Scientist: The target is a putative ABC transporter ATP-binding protein from Atribacterota. Where does our 67-residue minibinder sit on it?

Target: MENSGEIMLQVEHLKVEVGNEIILKDVNLTIGEGEVHILLGPNGAGKTTLLMAIMGMPGYTILDGRIIFQEKDITSLSVEERSQLGIGMAFQKMPTIPGVQLQTLGKLIVEKHKNSISVDEVSEKVNCGSLLNRSIGQGFSGGEAKRAELFQLLLHRPMFSMIDEPESGVDLDNISLVGIALQELFDRKLVRKKKRSGLIITHTGFILDYINAEMGHVLMDGKIICQGNPRDIFSGIKLNGYEACVRCER

Starting binder: GAEEELRRDEAIFKDLLLDLTDTADHDGDAGAPERKERTRQKMVALAESTKDKDLKNFTWIALMTLV

Folding the sequences together gives this model.
Amino acid sequence: MENSGEIMLQVEHLKVEVGNEIILKDVNLTIGEGEVHILLGPNGAGKTTLLMAIMGMPGYTILDGRIIFQEKDITSLSVEERSQLGIGMAFQKMPTIPGVQLQTLGKLIVEKHKNSISVDEVSEKVNCGSLLNRSIGQGFSGGEAKRAELFQLLLHRPMFSMIDEPESGVDLDNISLVGIALQELFDRKLVRKKKRSGLIITHTGFILDYINAEMGHVLMDGKIICQGNPRDIFSGIKLNGYEACVRCER
Amino acid sequence: GAEEELRRDEAIFKDLLLDLTDTADHDGDAGAPERKERTRQKMVALAESTKDKDLKNFTWIALMTLV
């Protein structure tokens, strides 16, 4: 079944403050079970803030509105409690941690979630096998860091995954692997199986060739001002820029 | 200064991950749940105290993913 009609995530009138500055002013979005949505917008529009607020990260203060996950109000839940419900996100902007190998992180993820998934097997899927014995973040290119982020999500397999620019810095030789990994993460290759859901920040559109995302959202100045078919939205932004969407808020 | 604080925080993070590795290797030990809870508490303390935004976020994500 491609669509059950059930809601995975609902964000209602969400207002979020970071560092005494209101970044999200009134965000509304709904992601159905088995759906993957795309989040677009200029830098500074609040895209990462939205992901952090949904995850319950400290420092992202919800001033108003609410977040509903699988019909449960999670607005006041801790990051750990939300993770236990099945919400996850990639390790972002990996710091360099000398002496901690990427494979050590991978083995811990497999152990925590009691998966039968092979660390080596998943590392091949995202072409990060040569990174397994390296210290986390040490000498990683931007593209290598992004593939390492997918590696951990593939091992984790949350019910709802949030990803910030999975294609960023990834060269042409590896961009197809990112796309295929996303297909696996969201169960897009499985026949008649309930699909996992997600929210992906992207500004290049390359991942749309691999993920037929159900909806695109344009975040501007703390509000979602446009939504619809992801390819149509992306094409419109390329032609007219983000400013064309602003006049629709009247 | 700030560079020395970050290196100290990174070393603490490394030690906490190694503690998780040791706990996983000895999960049949009656003391393993208590050691894991102590490690979790130290990770929370690190995430709250570190001034480096990337390490702070990384520590919170590690906590929710690994612990």

Colleague: Mainly through helices 1 and 3, it covers a largely hydrophobic site including target Phe91, Ile97, Val100 and Leu108, with charged residues nearby. All structures and outcomes here are computed, and none is measured.

Scientist: What do binder changes p.Asp27Gln and p.Ile61Trp do?

Colleague: Predicted affinity rises sharply, and this mutant becomes the template for further changes. In helix 3, Ile61 contacts only target Phe91, whereas Trp61 also reaches Leu105 and Ile109 and hydrogen-bonds to Gln152 and the Met89 backbone. Binder loop residue Gln27 adds a hydrogen bond to target Glu111. Fuller packing and a neutral partner for that acid may both help.

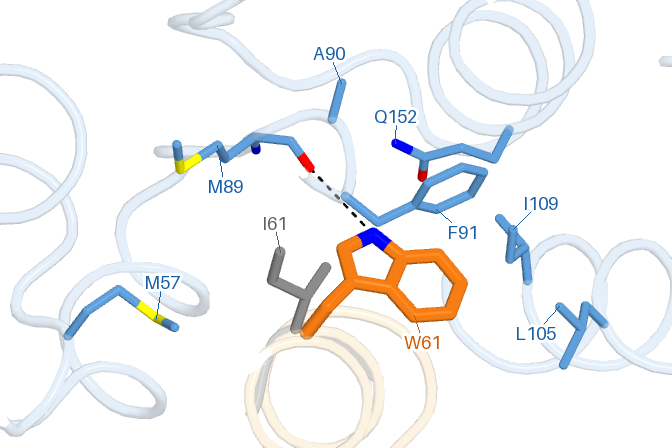
The p.Ile61Trp change, old side chain gray and new orange, with target residues including Met89, Phe91 and Gln152 in blue. Throughout, dashed lines are the polar contacts of just the one model drawn; some don't hold up in repeat predictions, and the text doesn't count them.

Scientist: What about p.Phe13Leu with p.Ala45Glu?

Colleague: Predicted affinity holds steady, so the template stays. Leucine, like phenylalanine, rests against target Ile97, while position 45 in helix 2 has no lasting contact either way.

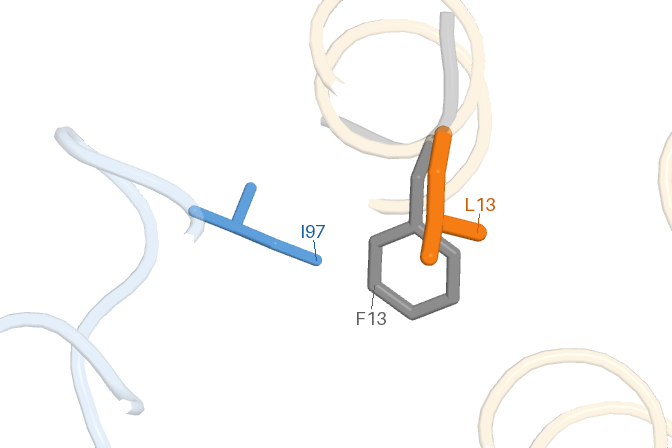
The p.Phe13Leu change beside target Ile97.

Scientist: And p.Glu10Lys with p.Val67Phe?

Colleague: This mutant outperforms the template in silico and replaces it. In helix 1, Lys10 keeps the contact with target Ile97 and adds packing and a backbone hydrogen bond at Thr96. The binder's terminal Phe67, like valine, only grazes the target, and Trp61 loses its bond to target Gln152. Lysine looks the likelier contributor, but neither change is tested alone.

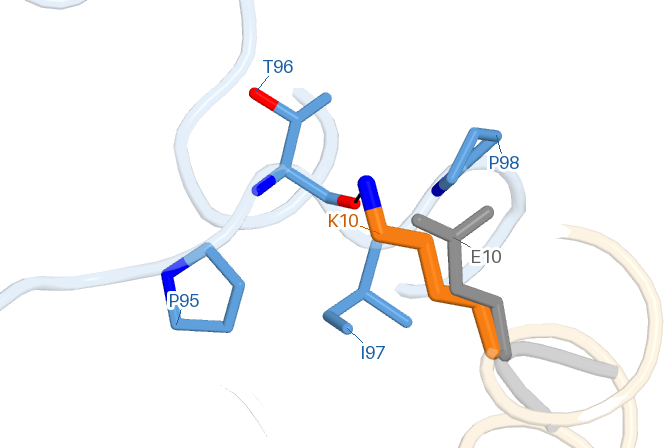
The p.Glu10Lys change near target Thr96 and Ile97.

Scientist: How do p.Lys14Thr and p.Lys53Arg fare?

Colleague: They roughly match the template in silico and are not kept. Thr14 retains lysine's contacts with target Gly99 and Val100 and hydrogen-bonds to the Pro98 backbone, while position 53 stays out of contact. Packing lost elsewhere may offset the added bond.

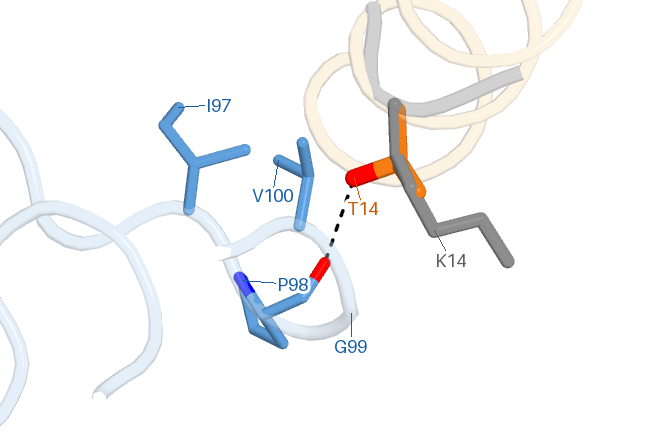
The p.Lys14Thr change beside target Pro98, Gly99 and Val100.

Scientist: What follows from p.Phe13Asp and p.Leu17Ile?

Colleague: Predicted affinity falls steeply. Position 13 lets go of target Ile97, and position 17 of target Val100, Leu105 and Leu108. Binder Lys10 also detaches. Aspartate probably suits this hydrophobic patch poorly, and isoleucine, branching nearer the backbone, may lack leucine's fit.

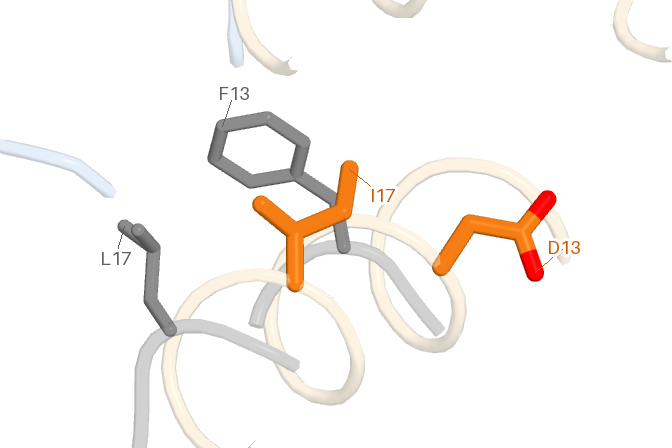
The p.Phe13Asp and p.Leu17Ile changes, with the old binder overlaid on the new pose.

Scientist: What about p.Trp61Tyr with p.Met64Ser?

Colleague: Predicted affinity barely moves, and the template stays. Tyr61 keeps target Phe91 and hydrogen-bonds to Gln152, but gives up Met89, Leu105 and Ile109. Ser64 loses target Met55 and Met89 while retaining Val79 and the backbone bond to Ser83. New contacts from binder Asn57 and Leu66 may compensate.

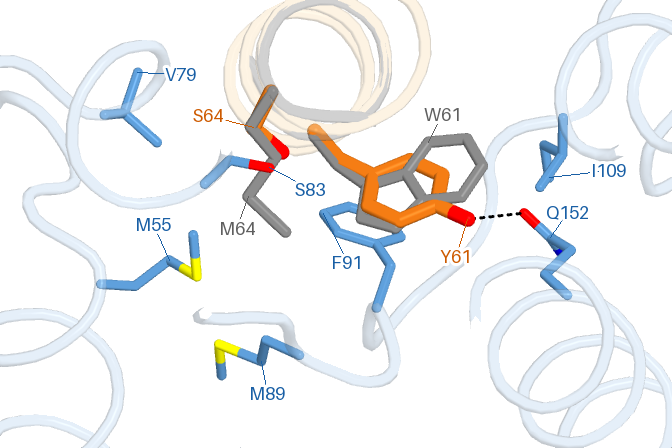
The p.Trp61Tyr and p.Met64Ser changes among target Val79, Ser83, Phe91 and Gln152.

Scientist: And p.Met64Thr with p.Leu66Glu?

Colleague: The pair heavily underperforms in silico. Thr64 loses only target Met89, but Glu66 trades leucine's packing against target Leu108 and Ile109 for a backbone bond to Lys112. Since serine is tolerated at 64 in the previous mutant, I suspect the charge beside hydrophobic residues.

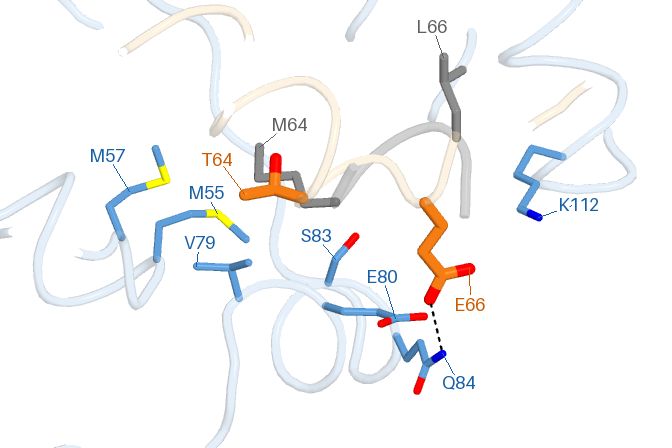
The p.Met64Thr and p.Leu66Glu changes with target Met55, Val79, Ser83 and Lys112.

Scientist: What do p.Arg7Lys and p.Gln27Pro do?

Colleague: They leave predicted affinity about level, so neither is kept. Position 7 has no steady contact before or after. Pro27 drops the hydrogen bond to target Glu111, suggesting that this bond matters little.

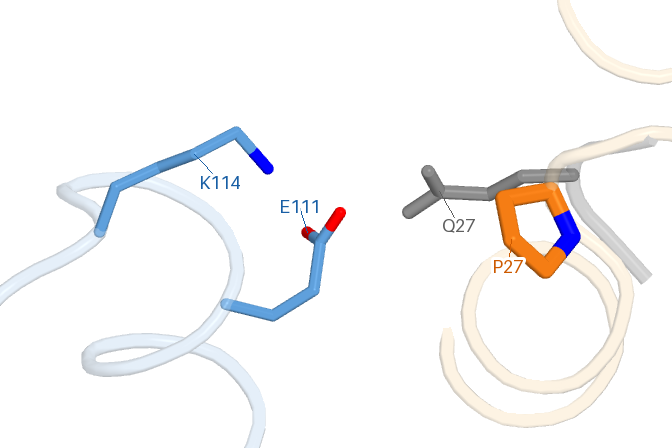
The p.Gln27Pro change near target Glu111 and Lys114.

Scientist: How about p.Leu20Pro with p.Leu66Tyr?

Colleague: Predicted affinity falls a long way. Both positions lose target Leu108, although Tyr66 keeps target Ile109, reaches Leu105 and hydrogen-bonds to Gln152. Proline, lacking a backbone amide hydrogen, may also distort helix 1, where binder Lys10, Leu17 and Thr21 each lose a contact.

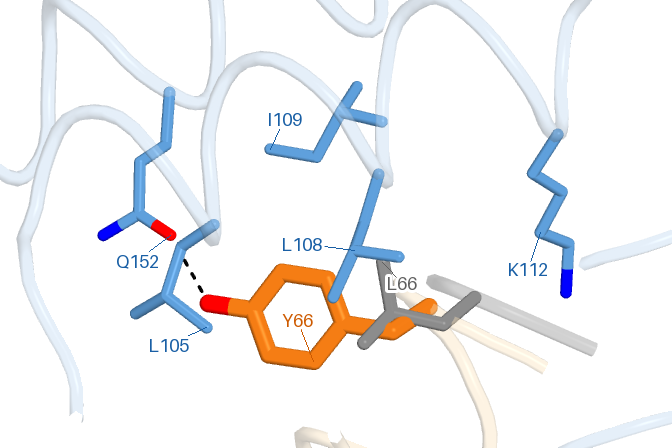
The p.Leu66Tyr change among target Leu105, Leu108, Ile109 and Gln152.

Scientist: And p.Leu55Met with p.Met64Arg?

Colleague: It is about a tie in silico, so the template stands. Met55 settles against target Pro95 and Ile97, which leucine only brushes. Arg64 preserves methionine's contacts and bonds to the target Met89 backbone, while binder Trp61 loses its bond there. Arginine's long aliphatic stem can apparently stand in for methionine.

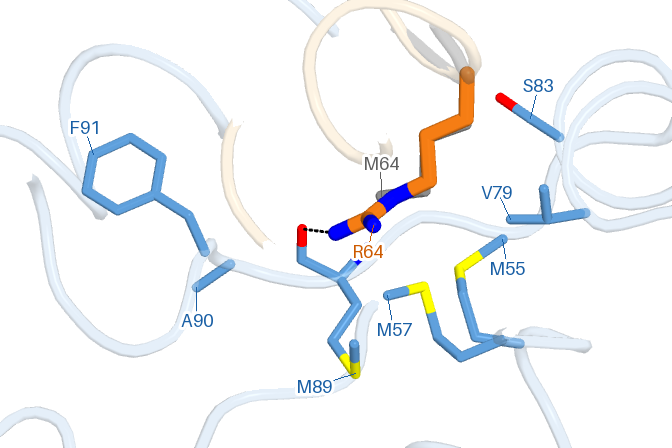
The p.Met64Arg change with target Met55, Val79, Ser83 and Met89.

Scientist: What happens with p.Asp54Gln, p.Phe58Asp and p.Leu63Asn?

Colleague: This helix 3 mutant underperforms by a wide margin in silico. Gln54 loses the salt bridge to target Lys93. Phe58 lies against target Phe91, Pro95 and Ile136, of which aspartate keeps only Pro95. Asn63 makes firmer contact with target Glu80. Swapping a hydrophobic ring for a charge is plausibly the main cost, though it isn't isolated.

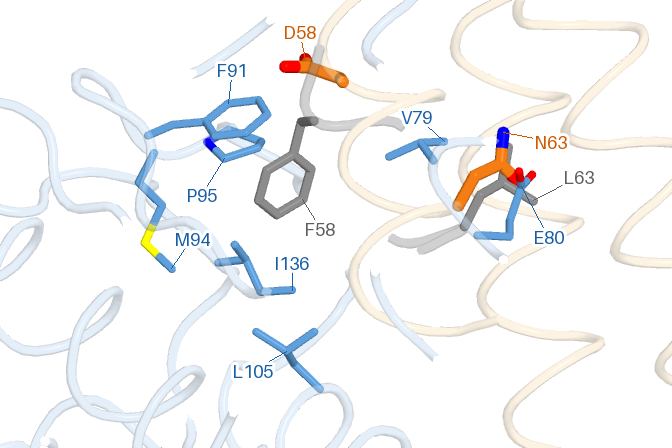
The p.Phe58Asp and p.Leu63Asn changes with target Glu80, Phe91, Pro95 and Ile136.

Scientist: What about p.Phe13Met with p.Trp61Lys?

Colleague: Predicted affinity is essentially unchanged, and the template remains. Met13 still covers target Ile97. Lys61 loses target Met89, Leu105 and Ile109, but keeps Phe91, bonds to Gln152 and forms a salt bridge with Glu149. Those polar partners may make up for reduced packing.

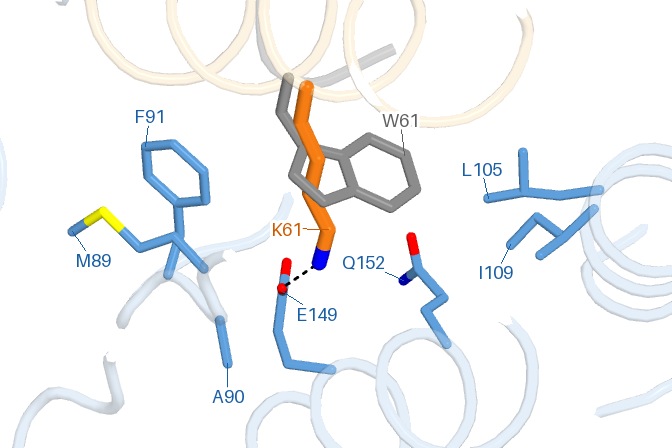
The p.Trp61Lys change near target Phe91, Glu149 and Gln152.

Scientist: And p.Leu20Trp, p.Phe58Met and p.Trp60Ser?

Colleague: Predicted affinity falls sharply. Trp20 only skims target Leu108, which leucine packs against. Ser60 keeps target Met57 but loses Pro58 and Val79. Met58 retains phenylalanine's partners and adds target Leu105, so poor fit at 20 and lost bulk at 60 seem likelier causes.

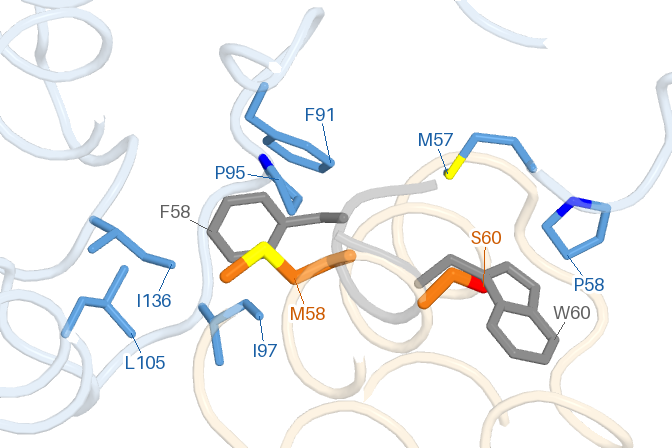
The p.Phe58Met and p.Trp60Ser changes with target Met57, Pro58, Phe91 and Pro95.

Scientist: How do p.Leu17Lys, p.Lys36Met and p.Leu63Glu fare?

Colleague: They underperform severely in silico, and the binder shifts position. Lys17 keeps target Val100 and bonds to the Pro98 backbone, but abandons Leu105 and Leu108. Met36 in helix 2 gains target Leu108, while Glu63 meets target Val79 and sits near the like-charged Glu80. Lost hydrophobic packing and repulsion could both contribute.

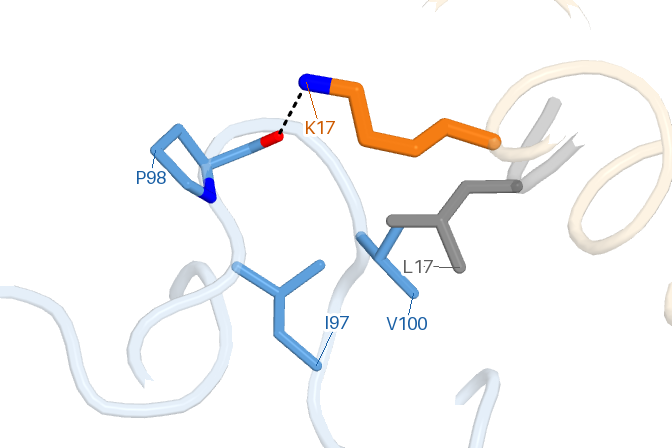
The p.Leu17Lys change near target Ile97, Pro98 and Val100, with the old binder overlaid on the new pose.

Scientist: What about p.Leu17Tyr with p.Leu20Tyr?

Colleague: Predicted affinity falls. Tyr17 keeps target Val100 and Leu108, adds Thr104, and exchanges packing against Leu105 for a bond to its backbone. Tyr20 still meets target Leu108. The contacts don't clearly explain the decline.

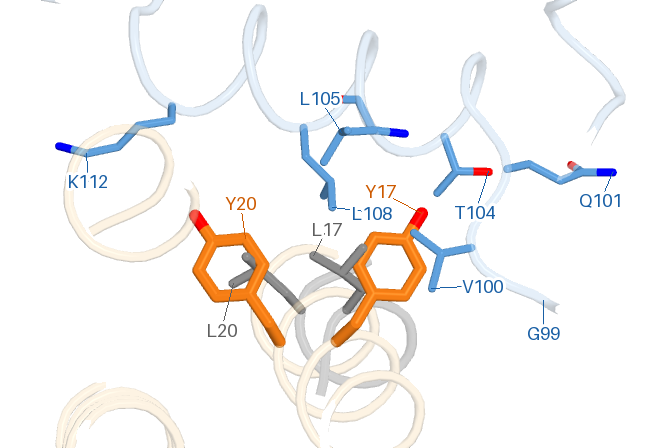
The p.Leu17Tyr and p.Leu20Tyr changes beside target Val100, Thr104, Leu105 and Leu108.

Scientist: And p.Thr21Asp, p.Ala24Val and p.Leu63Val?

Colleague: Predicted affinity rises, making this the template. Position 21 leaves target Leu108 for Thr104 and a salt bridge with Lys107, which binder Asp25 now pairs with too. Val24 keeps target Glu111 and adds Leu108, and Val63 sits more firmly against target Glu80. Complementary charge and added packing may share the credit.

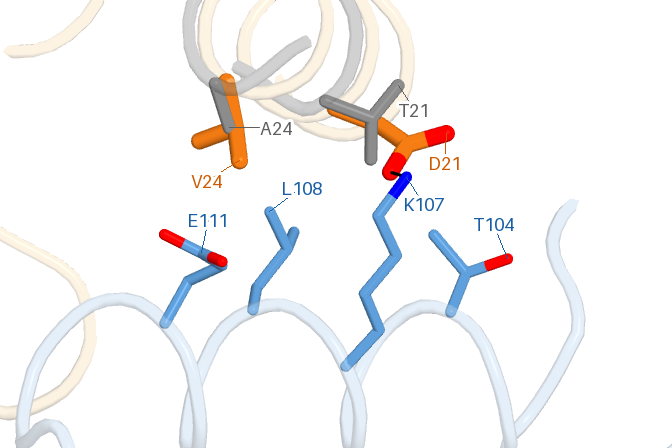
The p.Thr21Asp and p.Ala24Val changes with target Thr104, Lys107, Leu108 and Glu111.

Scientist: What do p.Phe13Leu and p.Trp61Tyr do together?

Colleague: They perform on a par with the template in silico and are not kept. Leu13 holds target Ile97, while Tyr61 again retains target Phe91 and bonds to Gln152, losing tryptophan's other partners. Binder Phe58, Thr65 and Leu66 pick up target Leu105 or Ile109, perhaps compensating.

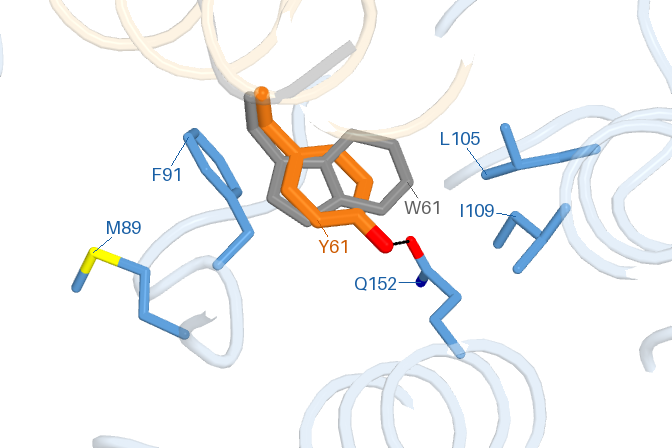
The p.Trp61Tyr change among target Phe91, Leu105, Ile109 and Gln152.

Scientist: How about p.Leu20Val, p.Val24Met and p.Gln27His?

Colleague: That mutant underperforms in silico. Val20 and Met24 keep the same partners, His27 loses the bond to target Glu111, and binder Leu18 loses target Val100. Proline at 27 sheds that bond without evident cost, so a subtler misfit at 20 or 24 is possible, but the contacts don't settle it.

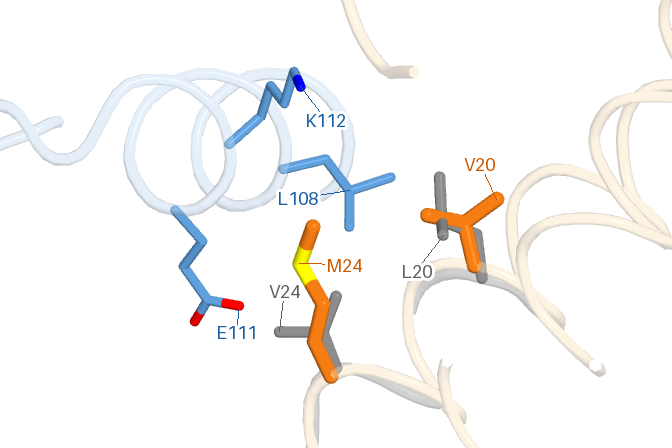
The p.Leu20Val and p.Val24Met changes near target Leu108, Glu111 and Lys112.

Scientist: Which design ranks highest overall?

Colleague: The template carrying p.Glu10Lys, p.Thr21Asp, p.Ala24Val, p.Asp27Gln, p.Ile61Trp, p.Leu63Val and p.Val67Phe. It far outperforms the start in silico, with a confidently predicted interface.

Its sequence: GAEEELRRDKAIFKDLLLDLDDTVDHQGDAGAPERKERTRQKMVALAESTKDKDLKNFTWWAVMTLF

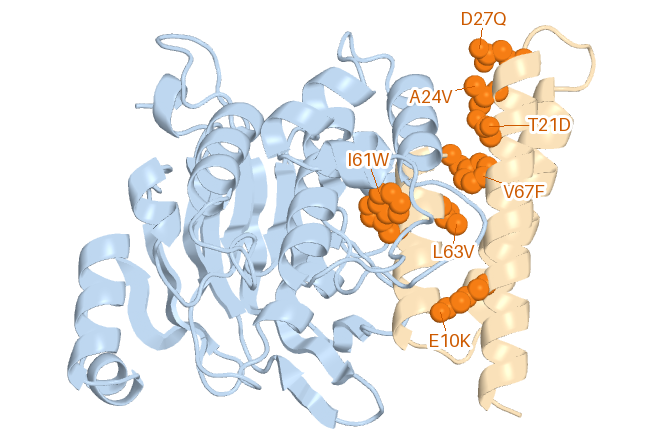
The whole final complex, target pale blue and binder pale orange, with side chains differing from the start as orange spheres.

Scientist: So what does this target want from a binder?

Colleague: With the caution that the changes come in groups, the predictions favor two helices with hydrophobic faces. On helix 1, that means phenylalanine, leucine or methionine at 13 for target Ile97, and leucines at 17 and 20 for the patch around target Leu108. Alongside them, they favor Lys10 by the target Thr96 backbone, acids at 21 and 25 facing target Lys107, and valine at 24.

On helix 3, they favor large hydrophobic side chains, as in Phe58, Trp60 and Leu66. Position 61 seems to need reach to both target Phe91 and Gln152, which tryptophan, tyrosine and lysine all provide, while 64 is more forgiving. They argue against acids at 13, 58 or 66, or at 63 beside target Glu80, and against shrinking Trp60 or replacing Leu17 and Leu20, even with similar side chains.